Side-chain changes in a minibinder against a Halobacillus VOC family protein

Target, a VOC family protein from Halobacillus (possibly one domain of it): MFHHVGIEVFDVKQAERFYVSILGFSVVRRLEWADERIVFLTKAECTIELVQPKDRRPQGVHFAIEVQDLTAKIQEIKNRGLSIYEGPYSVAGLEVVYYQGPNKEIIEFVQRL

Starting minibinder, 82 residues: MTKEERKAILKRQILQLLDLIIKAANKIEMHAGYIREIVEAGGDSAEDIDEIYDNEQDMDVHGYLASEFLMYLRIDIDALAQ

Folding the sequences together gives this model.
Amino acid sequence: MFHHVGIEVFDVKQAERFYVSILGFSVVRRLEWADERIVFLTKAECTIELVQPKDRRPQGVHFAIEVQDLTAKIQEIKNRGLSIYEGPYSVAGLEVVYYQGPNKEIIEFVQRL
Amino acid sequence: MTKEERKAILKRQILQLLDLIIKAANKIEMHAGYIREIVEAGGDSAEDIDEIYDNEQDMDVHGYLASEFLMYLRIDIDALAQ
Repeated sequence: MFHHVGIEVFDVKQAERFYVSILGFSVVRRLEWADERIVFLTKAECTIELVQPKDRRPQGVHFAIEVQDLTAKIQEIKNRGLSIYEGPYSVAGLEVVYYQGPNKEIIEFVQRL
Repeated sequence: MTKEERKAILKRQILQLLDLIIKAANKIEMHAGYIREIVEAGGDSAEDIDEIYDNEQDMDVHGYLASEFLMYLRIDIDALAQ
């Protein structure tokens, strides 16, 4: 199990609201380090670090999260107000769906078939 | 499931992935074109620079999707060869 993924964002408060309100993450810690604002978020065993750089544009990242029930995840996210960006698709022995975050990051949810 | 049914499913998935790859490539071309237009017009204001970054970010998004679909395409092709 990896520990976390770091996501650079333009506005850490905006990004926090998205991951908490839409994707169901919880805030673990907020801090400033080396002139950056940082928020750690967790859901189950997945940890996300949101980083707002001070003096440069955020560099984007894309990532995937495995889920046990993609249909339920899609419904959960829809109920929270976010539409699918791309998919769902049944390909490569998987069910996959893509969402887009507030800094255009692509967030994929994957279910093994 | 019969071998014929399995192969039909794989072929359908492959064709779907090809369409998705082509769509992503078209999006990359479109956003690159917008950047070209700004640069060729001599644009370098703060608003112009922001628009260039926005289009470059969209190219990155669609490049990521294309890479994903290429990976899934290889897996489905390998499965069809079984």

The site consists mostly of target strands and their neighbouring loops. It offers aromatic and aliphatic surface (Tyr89, Val91, Leu94, Val96, Tyr98, Ile106), along with His62, basic Arg57 and Lys104, and acidic Glu86 and Glu108. The binder's first helix lies against the target stretch from Glu86 to Val91, and its second helix makes the remaining contacts.

All structures and binding effects here are computed, so treat them as informed guesses rather than measurements. Each mutant is made from, and compared with, the best design so far, which I call the baseline.

1. Mutant F69I is predicted to be strongly affinity-reducing. Binder Phe69, in the second helix, rests against target Tyr89 and Tyr98, whereas isoleucine finds no lasting partner. Other contacts shift too: binder Asp60 loses its hydrogen bond to target His62 and binder Tyr64 leaves target Ile106, while new contacts form with target Gly60 and Glu86. The shorter, branched side chain probably cannot reach the tyrosines as a ring does. Phe69 stays.

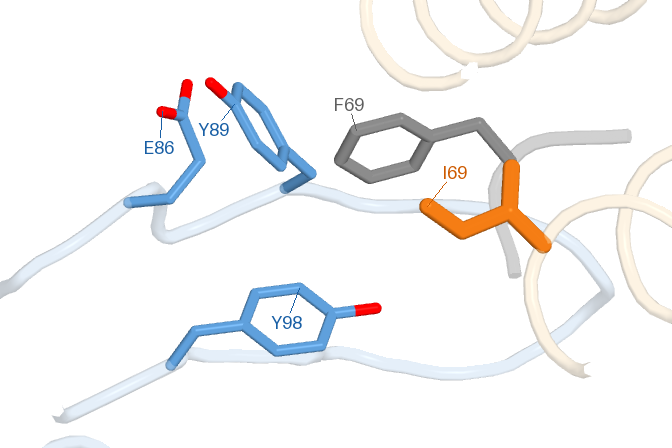
F69I beside target Glu86, Tyr89 and Tyr98, with the old side chain gray, the new one orange and target residues blue. The close-ups each come from a single predicted structure, whose polar contacts are dashed; the description keeps to bonds found in a majority of the models.

2. The Q16K variant will presumably bind on par with the baseline. Glutamine and lysine both lean on target Tyr89 from the first helix, and the added charge finds no salt bridge. The change is not kept.

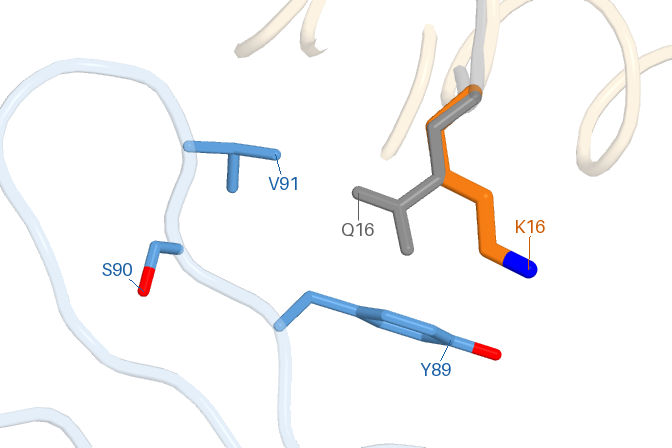
Q16K with target Tyr89, Ser90 and Val91.

3. Adding Q13Y and D60T should make binding far weaker. In the baseline, binder Gln13 in the first helix touches target Ser90 and Val91 and hydrogen-bonds to the Ser90 backbone, while binder Asp60 in the second bonds to target His62. The mutant cannot be placed reliably on the target. Losing polar anchors on both helices is a plausible cause, but neither change can be blamed individually. Both are dropped.

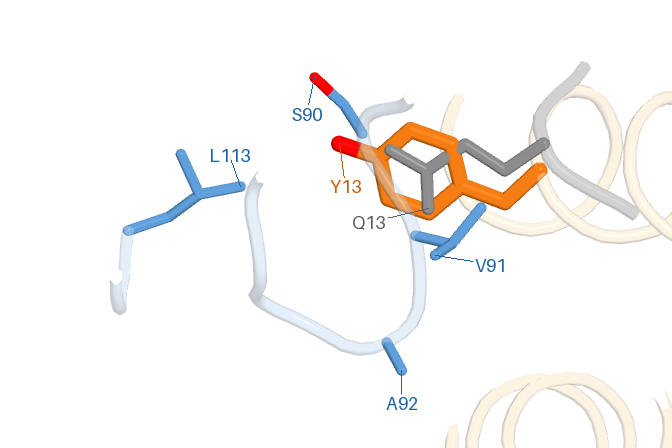
Q13Y with target Ser90, Val91, Ala92 and Leu113.

4. Swap in Q57E and the design is expected to end up a stronger binder. Binder Gln57, in the second helix, hydrogen-bonds to the backbone of target Asn103 and touches target Lys104. Glutamate trades those contacts for a salt bridge with target Arg57. A side chain of similar size with a negative charge seems to suit this basic patch better. Q57E joins the baseline.

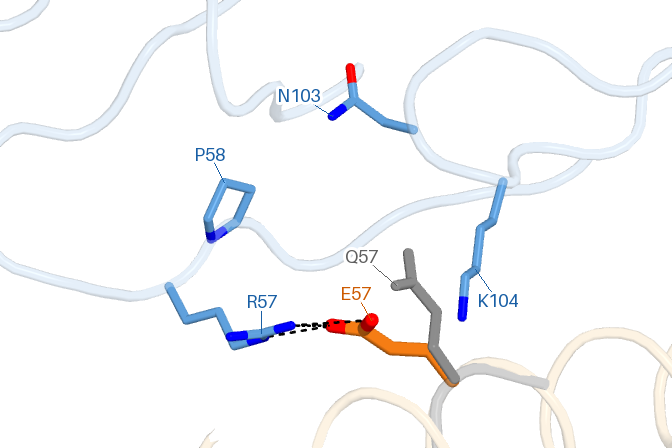
Q57E with target Arg57, Pro58, Asn103 and Lys104.

5. When E57P is applied, the hold on the target should weaken. Proline gives up the new salt bridge and only grazes target Arg57 and Lys104. The bridges from binder Asp50 and Asp54 to those two residues also go, although binder Tyr53 gains a backbone hydrogen bond with target Arg57. Besides removing a charge, proline probably distorts the helix that presents the neighbouring acids. Glu57 stays.

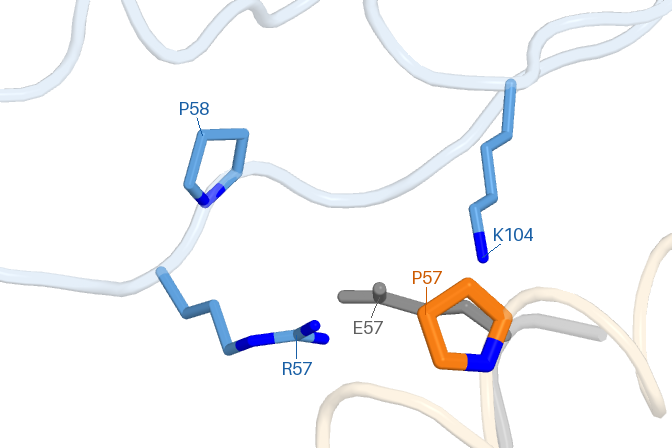
E57P with target Arg57, Pro58 and Lys104.

6. Mutant F69Y is computed to be affinity-neutral. Tyrosine preserves the ring contacts with target Tyr89 and Tyr98 and adds a hydrogen bond to target Glu86, with no evident benefit. Taken with F69I, this suggests that the aromatic ring is what matters. The baseline keeps phenylalanine.

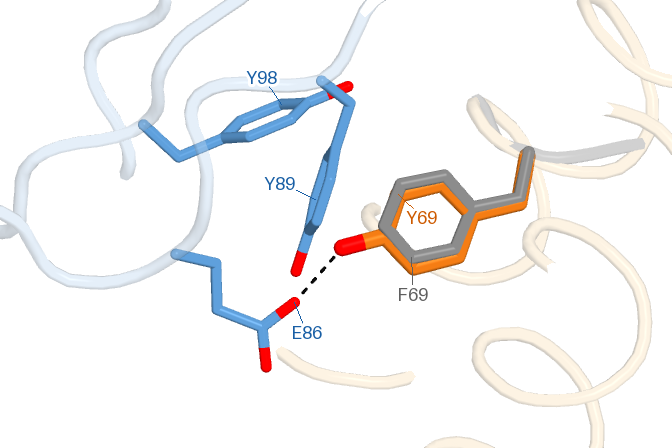
F69Y with target Glu86, Tyr89 and Tyr98.

7. The D50N variant will presumably match the baseline in binding. The salt bridge from this second-helix position to target Arg57 becomes a hydrogen bond. A neutral polar partner appears sufficient, perhaps because binder Glu57 also pairs with that arginine. Asp50 is retained.

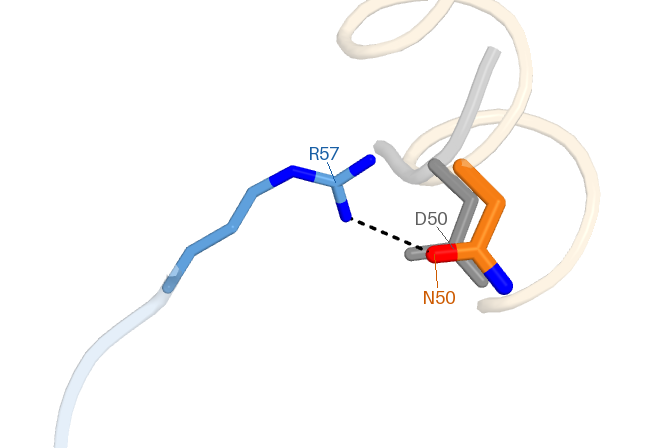
D50N with target Arg57.

8. Adding L17Y should leave binding much as it is. Binder Leu17, in the first helix, touches target Val91, and tyrosine additionally reaches target Tyr89 and bonds to the Ser90 backbone. Binder Ile75 and Asp76 also gain contact with target Val91. However, binder Gln13 loses its own Ser90 bond and Val91 contact, and binder Tyr72 leaves target Ala92. The gains and losses seem to cancel, and Leu17 stays.

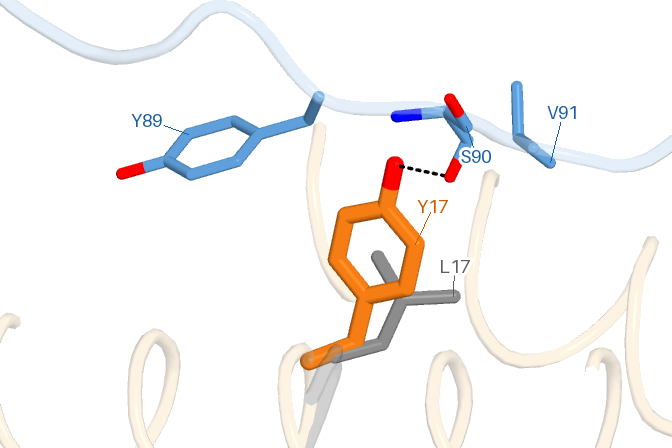
L17Y with target Tyr89, Ser90 and Val91.

9. Swap in E68R and I75R, both in the second helix, and the predicted result is a stronger binder. Binder Glu68 touches and hydrogen-bonds to target Tyr98, but sits close to the like charge of target Glu108. Arginine gives up the Tyr98 contacts and forms a salt bridge with Glu108. At binder position 75, both side chains rest on target Ala92. Turning repulsion into attraction is the likelier explanation, though this mutant does not separate the two changes. Both enter the baseline.

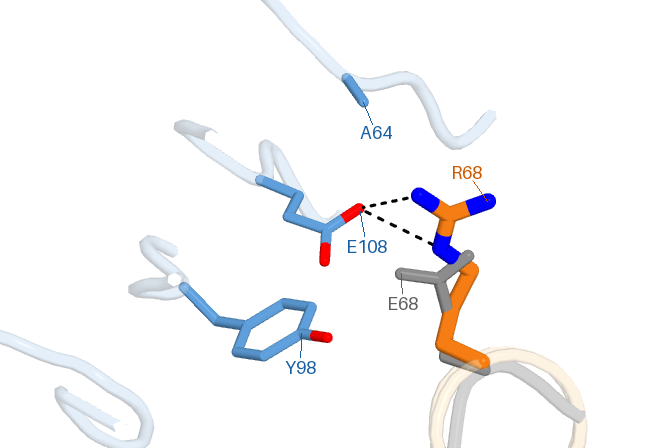
E68R with target Ala64, Tyr98 and Glu108.

10. When Y64W is applied, the modelled grip on the target strengthens. Binder Tyr64, in the second helix, lies against target His62 and Ile106. Tryptophan keeps both and extends to target Phe63, Tyr98 and Glu108, so the larger ring probably covers strand surface that tyrosine leaves unused. Y64W is carried forward.

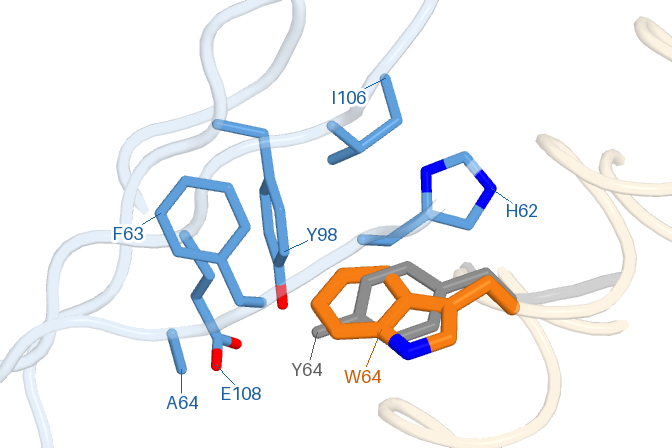
Y64W with target His62, Phe63, Ala64, Tyr98, Ile106 and Glu108.

11. Mutant E40Q is predicted to be affinity-neutral. Neither side chain at this first-helix position makes lasting contact with the target, so the lost charge has no partner there to miss it. Glu40 stays.

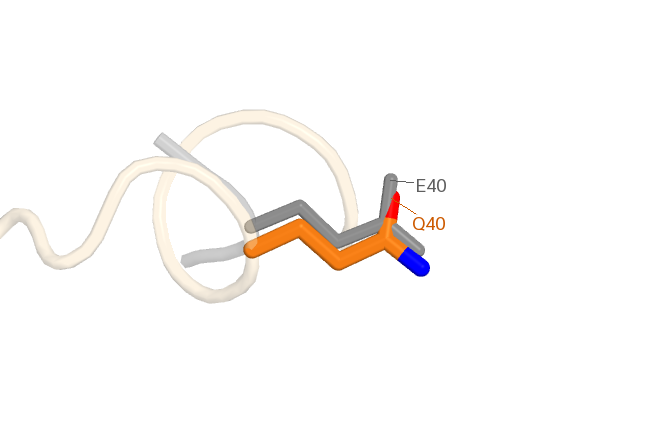
E40Q, with no target residue near enough to draw.

12. The variant carrying E51Q and M59I will presumably bind about as well as the baseline. Both positions are in the second helix, next to interface residues in sequence, but neither engages the target before or after. Neither change is kept.

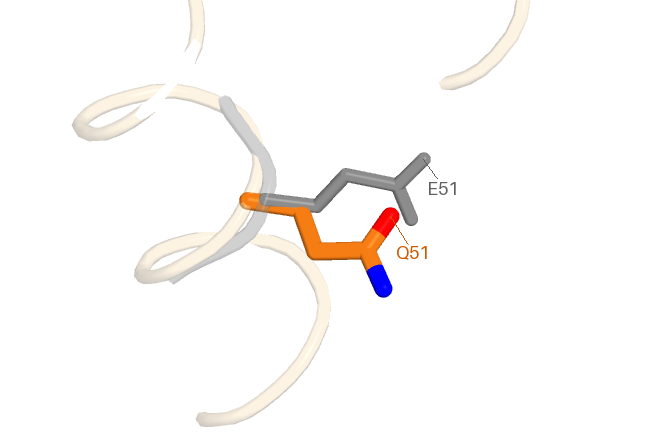
E51Q, with no target residue within drawing range.

13. Adding L20M and K23M is expected to make binding much weaker. In the baseline's first helix, Leu20 sits against target Tyr89 and Lys23 forms a salt bridge with target Glu86. With the two methionines, no dependable bound arrangement emerges. Methionine cannot replace the lysine's charge and may fit the tyrosine less well than leucine, but either change or both could be responsible. The baseline stands.

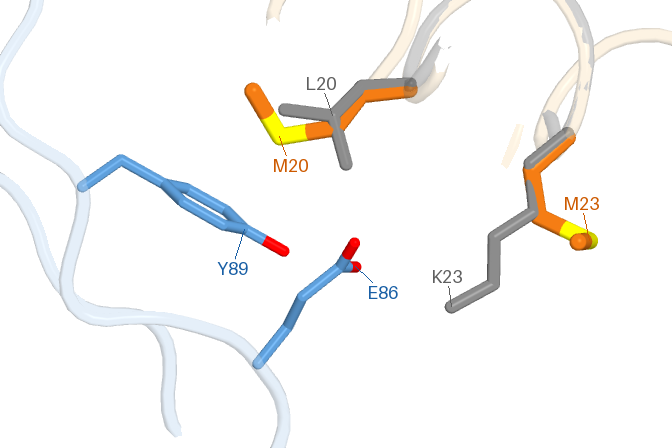
L20M and K23M laid onto the earlier design's pose, with target Glu86 and Tyr89.

14. Swap in K3E and the design should bind just like the baseline. This position at the start of the first helix has no stable target contact with either charge. Lys3 stays.

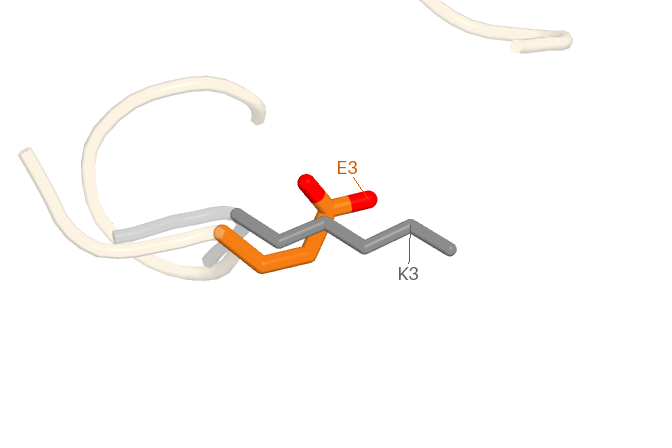
K3E, with no target residue close enough to show.

15. When L70I is applied, predicted binding persists essentially unchanged. Although it follows binder Phe69 in the second helix, position 70 holds no contact with the target as leucine or isoleucine. The change is left out.

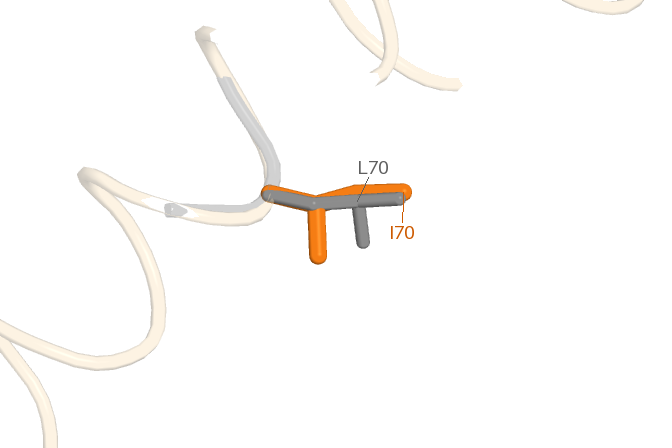
L70I, with no target residue near enough to draw.

16. Mutant I22T is computed to be affinity-neutral. The position lies between binder Leu20 and Lys23 in sequence, but neither isoleucine nor threonine engages the target, presumably because the helical turn points them elsewhere. Ile22 is retained.

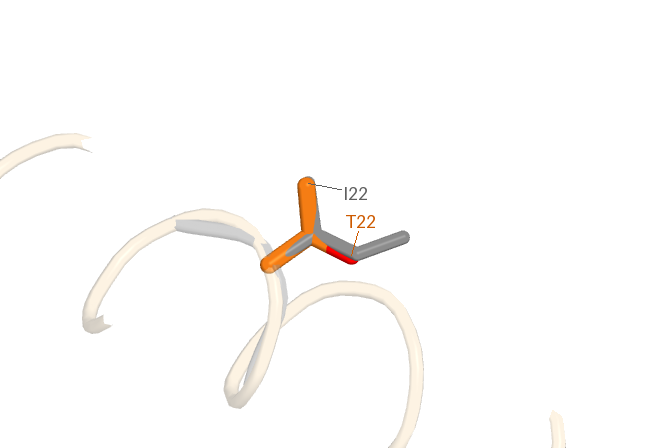
I22T, with no target residue within drawing range.

17. The R75V variant will presumably bind on par with the baseline. Valine touches target Ala92, as arginine and isoleucine do. The charge at binder position 75 therefore looks dispensable, which supports E68R as the main source of the gain in mutant 9. Arg75 stays.

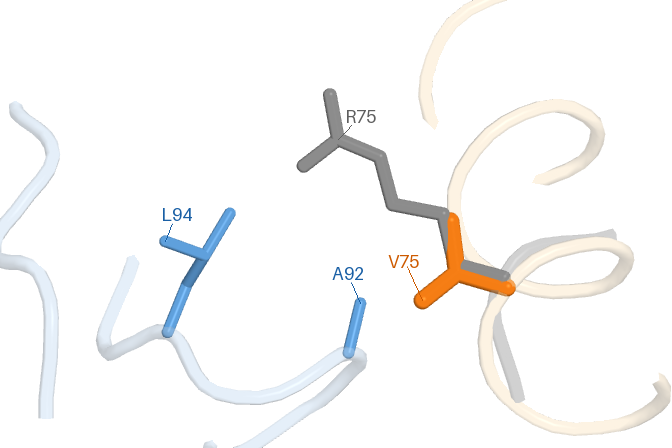
R75V with target Ala92 and Leu94.

The best design overall carries Q57E, Y64W, E68R and I75R. It is predicted to bind far better than the starting design, and its interface is modelled with confidence.

Final sequence: MTKEERKAILKRQILQLLDLIIKAANKIEMHAGYIREIVEAGGDSAEDIDEIYDNEEDMDVHGWLASRFLMYLRRDIDALAQ

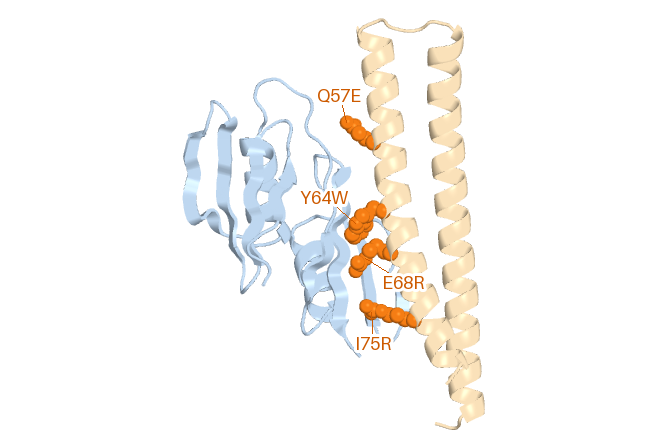
The final complex, with the target pale blue, the binder pale orange and the side chains that differ from the start as orange spheres.

So what does this target want? Over its strands, the predictions favor aromatic side chains on the binder's second helix. That means tryptophan at 64, phenylalanine or tyrosine at 69, and probably Tyr72, which is never varied but covers target Val91, Ala92, Leu94 and Val96 and bonds to Glu108. They also favor complementary charges, with binder Glu57 facing target Arg57 and binder Arg68 facing target Glu108. Binder Asp54 and Asp58 pair with target Lys104 in the same way, though neither is tested.

Binder Gln13 and Asp60, and likewise Leu20 and Lys23, are best preserved, with the caveat that the evidence comes from paired changes. There is more freedom at binder positions 17 (leucine or tyrosine), 50 (aspartate or asparagine) and 75 (arginine or valine), and the changes tried away from the interface make little predicted difference. The predictions argue against losing the ring at 69, putting proline at 57 and, most likely, leaving an acid at 68 beside target Glu108.